The binder covered a largely helical surface on a MerR family transcriptional regulator from Adhaeribacter. A strip of isoleucine, leucine and methionine side chains ran through the middle of the site, with arginines, glutamates and a few uncharged polar residues around it. All the structures and binding outcomes described here came from computation, and none was measured.

Target sequence: MNYIAIEEFCTYHGVQVELIREFADFGLVRLQQQEQQVYLPAEEIEKAERMLRLHTELGINKEGLEIILNMRDQMLSINSELETIRYRLRQLEQEQDLRLFGTGNQVNDLESEV

Starting binder, a 73-residue minibinder: MTEEEKFVAFLADLPEARELAREVVGDDDPGPDSDPEVIRRIARILARSPALQIALLYAIARRFGAEDLLRPR

In silico complex, binder last:
């Protein structure tokens, strides 16, 4: 299991450990405690880095970060459904094209010369 | 905390987000973006409309150069 201690993560990004703890307390990231240490799981690293960038560079508060993550989750869900619908439409179009091709062959047969 | 209250809190501290939210909602009512009544009205509309929330997300991502928000990873 890949993970990083929150102290190392915060030192790398130049932020206080309290900030990441506040994010976790607010439910923005998930932390994992093993023994006497608190870790950020590898699958949470990109989310944590994104939230830190939004917070430190753009001044977005914790409530704003939650809203952005929720809006993003909603967008991703809708895009996934759109991909499913697009796939089904391509299948129906392919079926329609096969029917039109068969009809065109019948026309070509009628035009056959002597 | 209601969805409307979350949007109020988000918009209260970020003037650029207020401008974008007002544009996305299409709110032409009078009053400055910082007016609590304007903020609450816009927050209410956003809380009730997933489509406008997604439009706001796109606007935020493009305005702040945070297009990674729009990708799955």

The binder met this surface with its first helix, its fourth helix and its C-terminal tail. Each candidate carried one substitution and was compared with the reference, meaning the best design up to that point, initially the starting binder.

## Candidate 1: F64I

F64I was predicted to be harmful. In the fourth helix, the binder's Phe64 had rested against the target's Leu58. Isoleucine kept that contact and added the target's Leu54, but the binder's first helix lost ground: Lys6 gave up its salt bridge to Glu66, Ala9 its packing on Glu63, and Asp13 its hydrogen bond to Asn61. The branched side chain may have shifted how the whole binder sat.

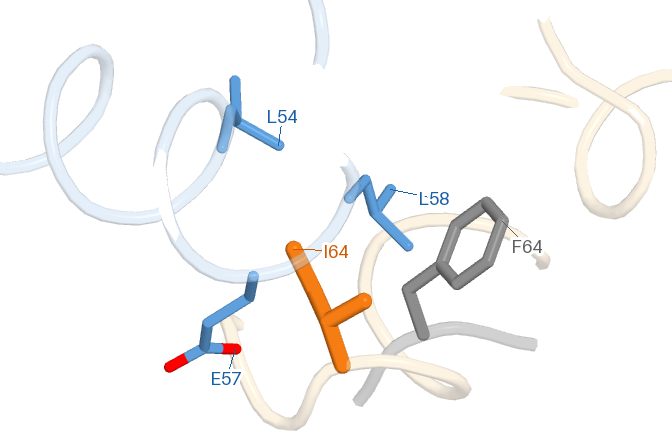
F64I beside the target's Leu54, Glu57 and Leu58, with the old side chain gray, the new one orange and target residues blue. Each close-up shows one of several predicted models, with close polar atoms joined by dashes; the text goes by what most predictions agree on, which may be fewer bonds.

## Candidate 2: L56A

The calculation strongly disfavored L56A. Leu56, in the binder's fourth helix, had packed against the target's Met71, and with alanine there the complex could no longer be modelled with confidence. A lone methyl group was probably too short to cover the methionine.

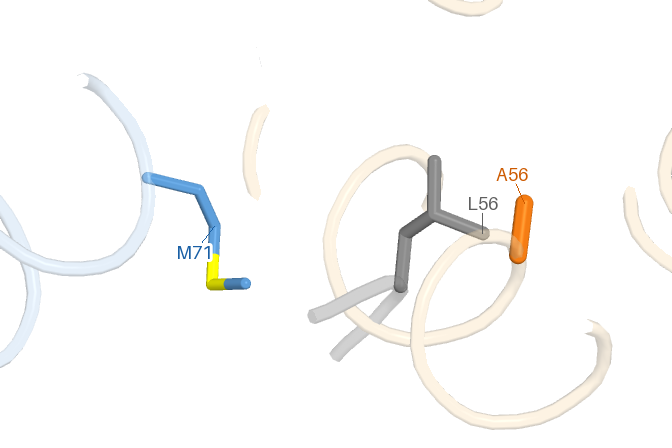
L56A and the target's Met71.

## Candidate 3: F10I

F10I was predicted to be very damaging. From the first helix, the binder's Phe10 had spanned the target's Ile60, Gly64 and Ile67, while the variant had no reliable bound arrangement. Glycine leaves a hollow on a helix surface that a flat ring can fill, and isoleucine, though also hydrophobic, may have lacked the reach and shape to do so.

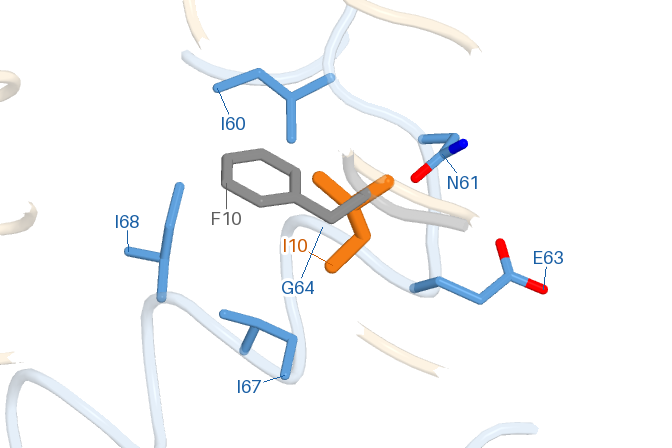
F10I laid onto the earlier design's pose, near the target's Ile60, Gly64, Ile67 and Ile68.

## Candidate 4: L57K

By the score, L57K was far inferior to the reference. The binder's Leu57 had nestled among the target's Met71, Arg72 and Met75, and the lysine version could not be placed convincingly. A positive charge between two methionines and beside an arginine would likely be costly to bury.

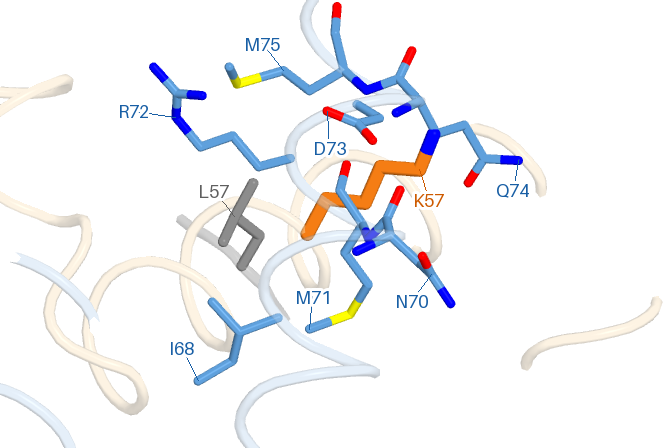
L57K superimposed on the earlier design's pose, with the target's Met71, Arg72 and Met75.

## Candidate 5: L56K

L56K was predicted to destabilize the complex severely. Lysine had the length that alanine lacked, yet replacing the binder leucine that touched the target's Met71 again left the docking uncertain. Together, the two variants suggested that this position needed both bulk and nonpolar character, whether for the interface or for the binder's own fold.

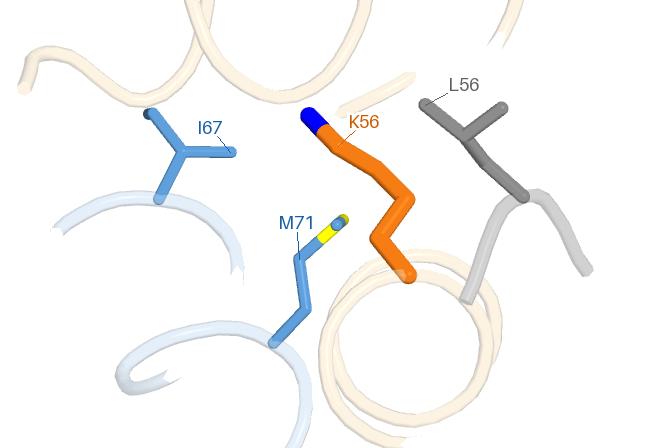
L56K laid onto the earlier design's pose, beside the target's Ile67 and Met71.

## Candidate 6: D28P

D28P was favored by the calculation and became the new reference. Position 28 lay in a binder loop, and neither aspartate nor proline made a lasting contact with the target, so the contacts did not explain the gain. Proline restricts the backbone and might have steadied the loop.

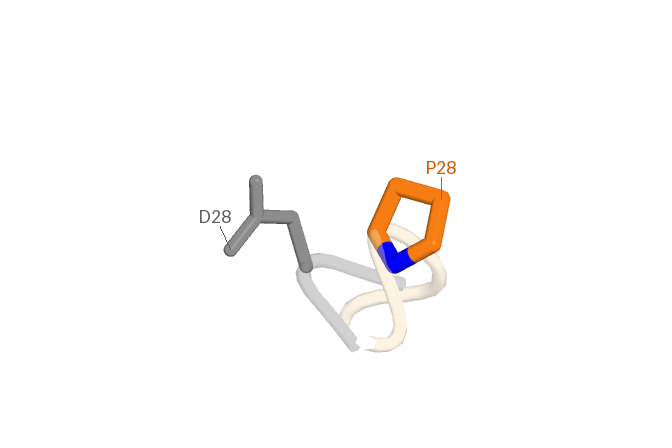
D28P, with no target residue close enough to be drawn.

## Candidate 7: L69F

L69F was inferior by the score to the D28P reference. In the binder's tail, Leu69 had packed on the target's Arg50, Leu54 and Ile68, with its backbone hydrogen-bonded to Arg72. Phenylalanine kept that bond but traded Leu54 for contacts with the target's own Leu69 and Arg72. Elsewhere, the binder's Leu56 left Met71 and its Asp68 lost a salt bridge to Arg50, suggesting that the ring fitted only at its neighbors' expense.

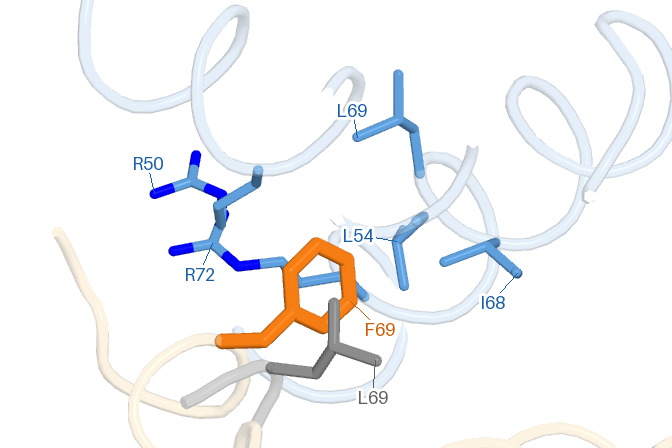
L69F among the target's Arg50, Leu54, Ile68, Leu69 and Arg72.

## Candidate 8: L69Q

The calculation found L69Q highly damaging, and it returned no trustworthy binding mode. Glutamine is close to leucine in size but ends in an amide that needs hydrogen-bond partners. The target's Leu54 and Ile68, which the leucine had covered, could offer none from their side chains, a likely reason for the loss.

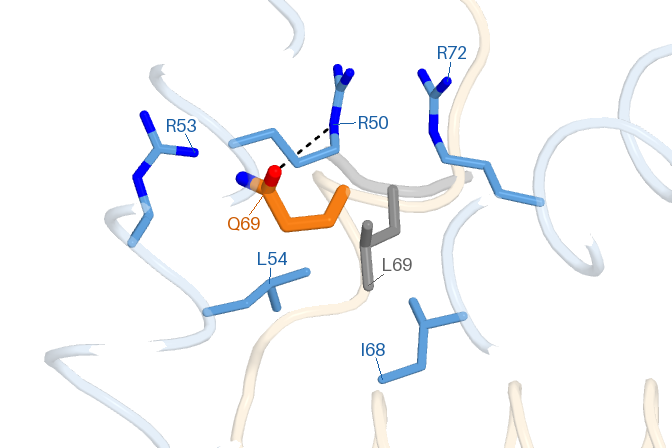
L69Q with the target's Arg50, Arg53, Leu54, Ile68 and Arg72.

## Candidate 9: K6L

K6L was predicted to be advantageous. In the binder's first helix, Lys6 had packed on the target's Glu66 and Ile67 and formed a salt bridge with Glu66. Leucine gave up the charge pair, kept both packing contacts and added Glu63. The binder's Met1 also gained contact with Phe26, Glu3 with Ile67, and Asp13 packed on Asn61, although Asp68 lost its salt bridge to Arg50.

Exposed salt bridges compete with water, so a snug nonpolar fit beside the target's Ile67 may have been worth more. The reference now carried K6L/D28P.

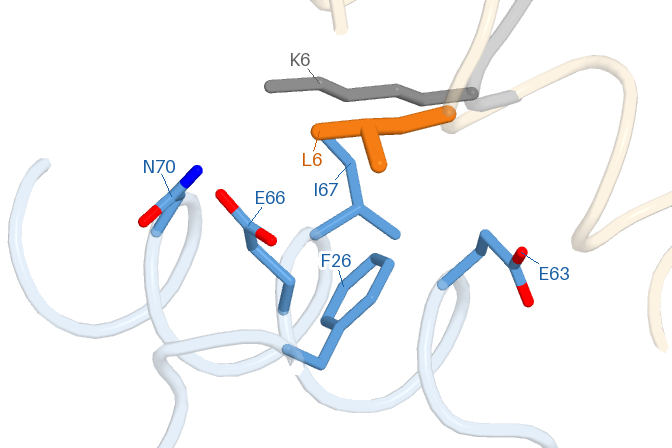
K6L near the target's Phe26, Glu63, Glu66 and Ile67.

## Candidate 10: L6Q

Against the new reference, L6Q was strongly disfavored by the calculation. Glutamine hydrogen-bonded to the target's Glu66 and still touched Ile67, but no longer packed on Glu63 or Glu66. The binder's Met1 came away from Phe26 and Glu63, and its Glu3 from Ile67. A new hydrogen bond from the binder's Gln53 to Gln74 and the return of the Asp68 salt bridge to Arg50 apparently could not make up for the looser N-terminus.

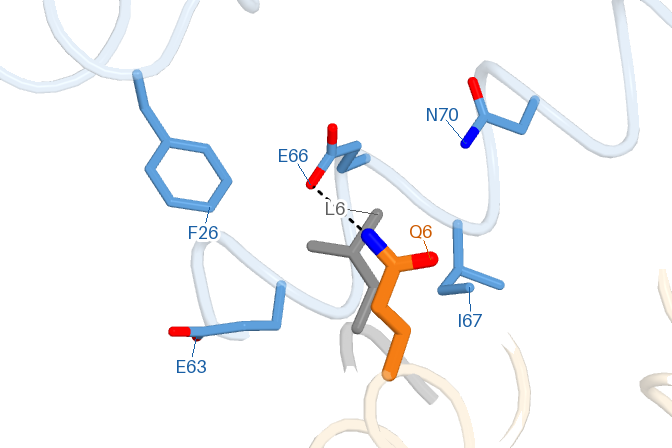
L6Q beside the target's Phe26, Glu63, Glu66 and Ile67.

## Candidate 11: Q53L

Q53L was predicted to be very harmful. Gln53, in the binder's fourth helix, had packed on the target's Met71, so leucine might have seemed a natural partner, yet the variant had no dependable modelled complex. That single contact did not explain the result. The target's Gln74 was nearby, and the spot may have suited a partly polar side chain.

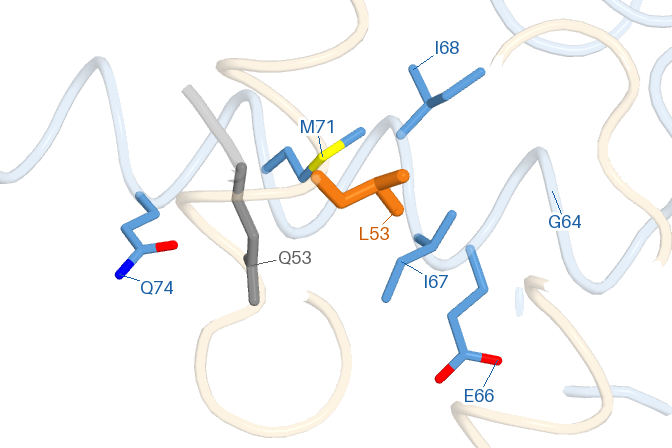
Q53L overlaid on the earlier design's pose, with the target's Ile67, Met71 and Gln74.

## Candidate 12: L69W

The calculation disfavored L69W. Tryptophan in the binder's tail retained the target's Leu54 and Ile68 and the backbone bond to Arg72, exchanging Arg50 for Leu58. In the first helix, however, the binder's Glu3 lost Ile67, and Phe10 lost both Ile67 and Ile68. As with phenylalanine, a larger side chain seemed to disturb packing elsewhere.

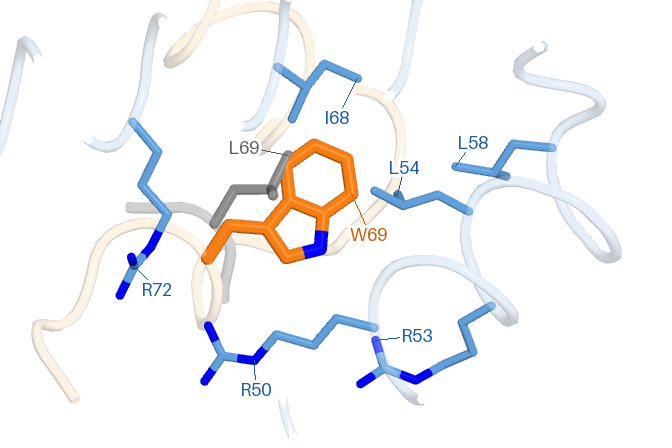
L69W among the target's Arg50, Leu54, Leu58, Ile68 and Arg72.

## Candidate 13: L69E

L69E was predicted to destabilize the complex greatly. Glutamate formed salt bridges with the target's Arg50 and Arg53 and kept the backbone bond to Arg72, but leucine's packing on Arg50, Leu54 and Ile68 was gone. The binder's Leu57 picked up Ile68, while its Glu3, Phe7 and Phe10 lost Ile67, Met71 and Ile68, respectively. Both polar replacements here had fared worse than the aromatic ones, implying that nonpolar coverage mattered more than matching the nearby charges.

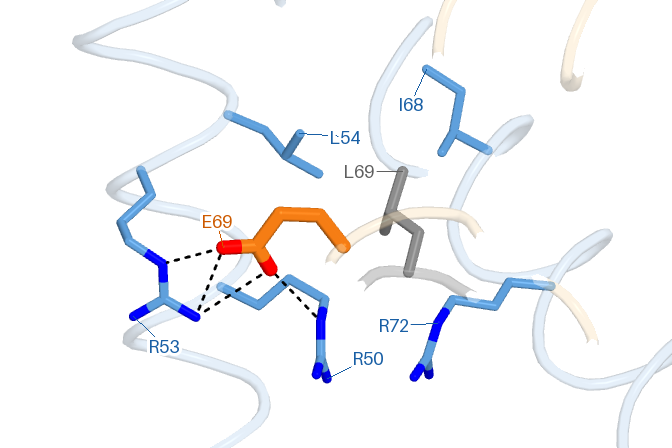
L69E with the target's Arg50, Arg53, Leu54, Ile68 and Arg72.

## Candidate 14: P50F

P50F proved far inferior by the score. The binder's Pro50, in the fourth helix, had touched the target's Gln74, and with phenylalanine the binder's position on the target became unclear. The ring may have been too bulky for that spot, or the helix may have depended on proline's rigid backbone.

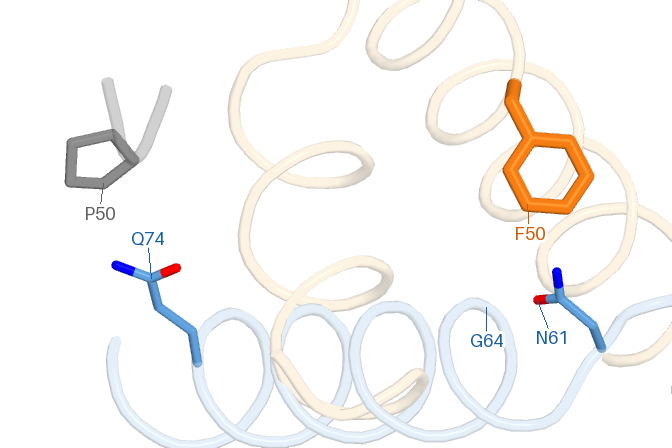
P50F laid onto the earlier design's pose, with the target's Asn61, Gly64 and Gln74.

## Candidate 15: E3Q

E3Q was predicted to be tolerated, ranking about level with the reference, which stayed in place. Near the start of the binder's first helix, Glu3 had packed on the target's Ile67. Glutamine only grazed it, and the binder's Phe10 lost its contact with the same residue. The negative charge, which had formed no salt bridge with the target, appeared dispensable.

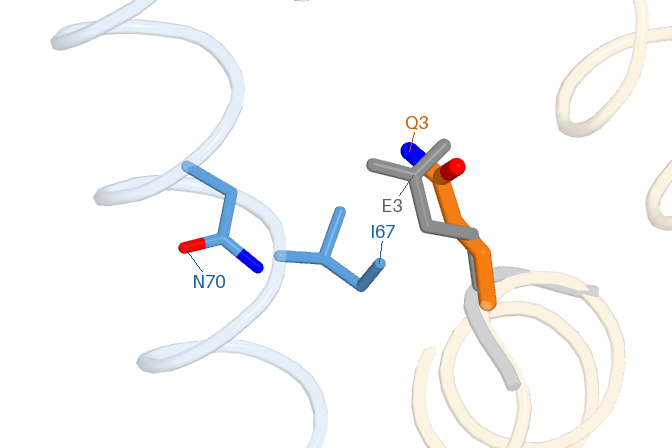
E3Q near the target's Ile67 and Asn70.

## Candidate 16: L6N

The prediction for L6N was that it would be very damaging. Asparagine still packed on the target's Glu63 and Ile67, but met Glu66 through a hydrogen bond instead of packing. The binder's Met1 lost Phe26, Glu3 lost Ile67 and Phe10 lost Ile68. Lysine, glutamine and asparagine had each made a polar interaction with Glu66 and each ranked below leucine, which pointed to nonpolar packing as the more useful job for this position.

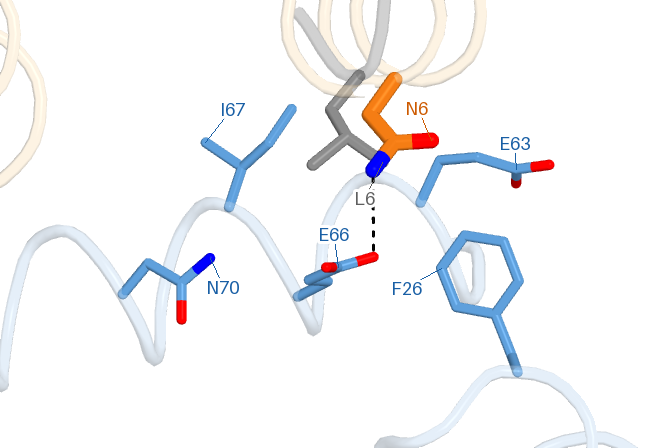
L6N beside the target's Phe26, Glu63, Glu66 and Ile67.

## Candidate 17: Y58R

Y58R was predicted to be harmless but offered no clear gain, so it was not kept. Tyr58, in the binder's fourth helix, had leaned on the target's Met75, whereas arginine made no persistent target contact. The binder's Ile54 and Leu57 also covered Met75, which may have made the tyrosine expendable.

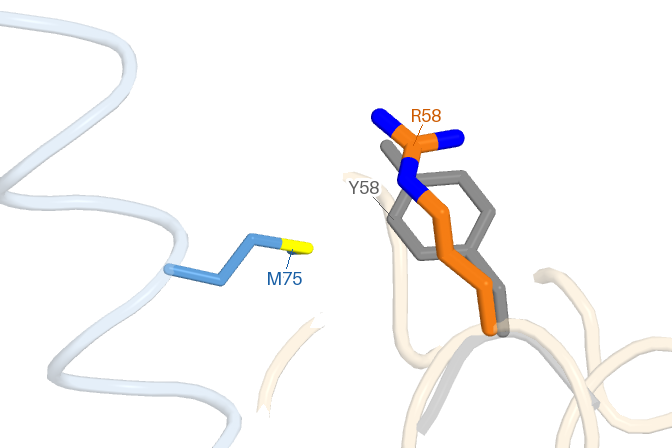
Y58R and the target's Met75.

## What the predictions favored

The best design overall carried K6L/D28P. It ranked far above the starting binder, and its interface was predicted with confidence.

Final binder: MTEEELFVAFLADLPEARELAREVVGDPDPGPDSDPEVIRRIARILARSPALQIALLYAIARRFGAEDLLRPR

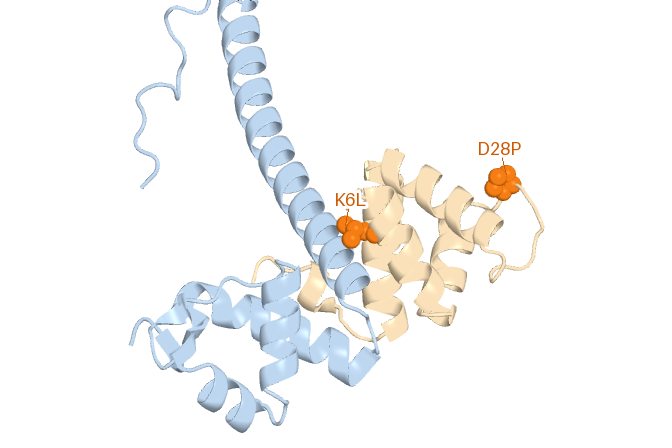
The whole final complex, with the target pale blue, the binder pale orange and the side chains that differ from the start shown as orange spheres.

The predictions favored a binder that covered the target's hydrophobic strip, especially Ile67, Ile68, Met71 and Met75, with closely fitting nonpolar side chains. In the binder's first helix, that meant leucine at position 6 against Glu63, Glu66 and Ile67, and phenylalanine at 10 over Gly64 and its neighboring isoleucines. In the fourth helix, it meant leucines at 56 and 57 around Met71, and phenylalanine at 64 against Leu58. In the tail, leucine at 69 suited the patch formed by Arg50, Leu54 and Ile68 better than any aromatic or polar replacement tried.

Polar contacts framed this core in the final model. The binder's tail backbone hydrogen-bonded to the target's Arg72, while its Asp68 and Arg73 paired with Arg53 and Glu46. Binder positions 3 and 58 each tolerated the substitution tried, and proline was preferred at 28, away from the interface.

The main thing to avoid, by these calculations, was replacing an interface leucine with a polar or charged residue, even when that created a hydrogen bond or salt bridge. Shrinking the binder's Leu56 or Phe10 was also costly. Nor was added hydrophobicity enough in itself: the predictions preferred Pro50 and Gln53 to phenylalanine and leucine, and favored nonpolar side chains only where they suited the local surface.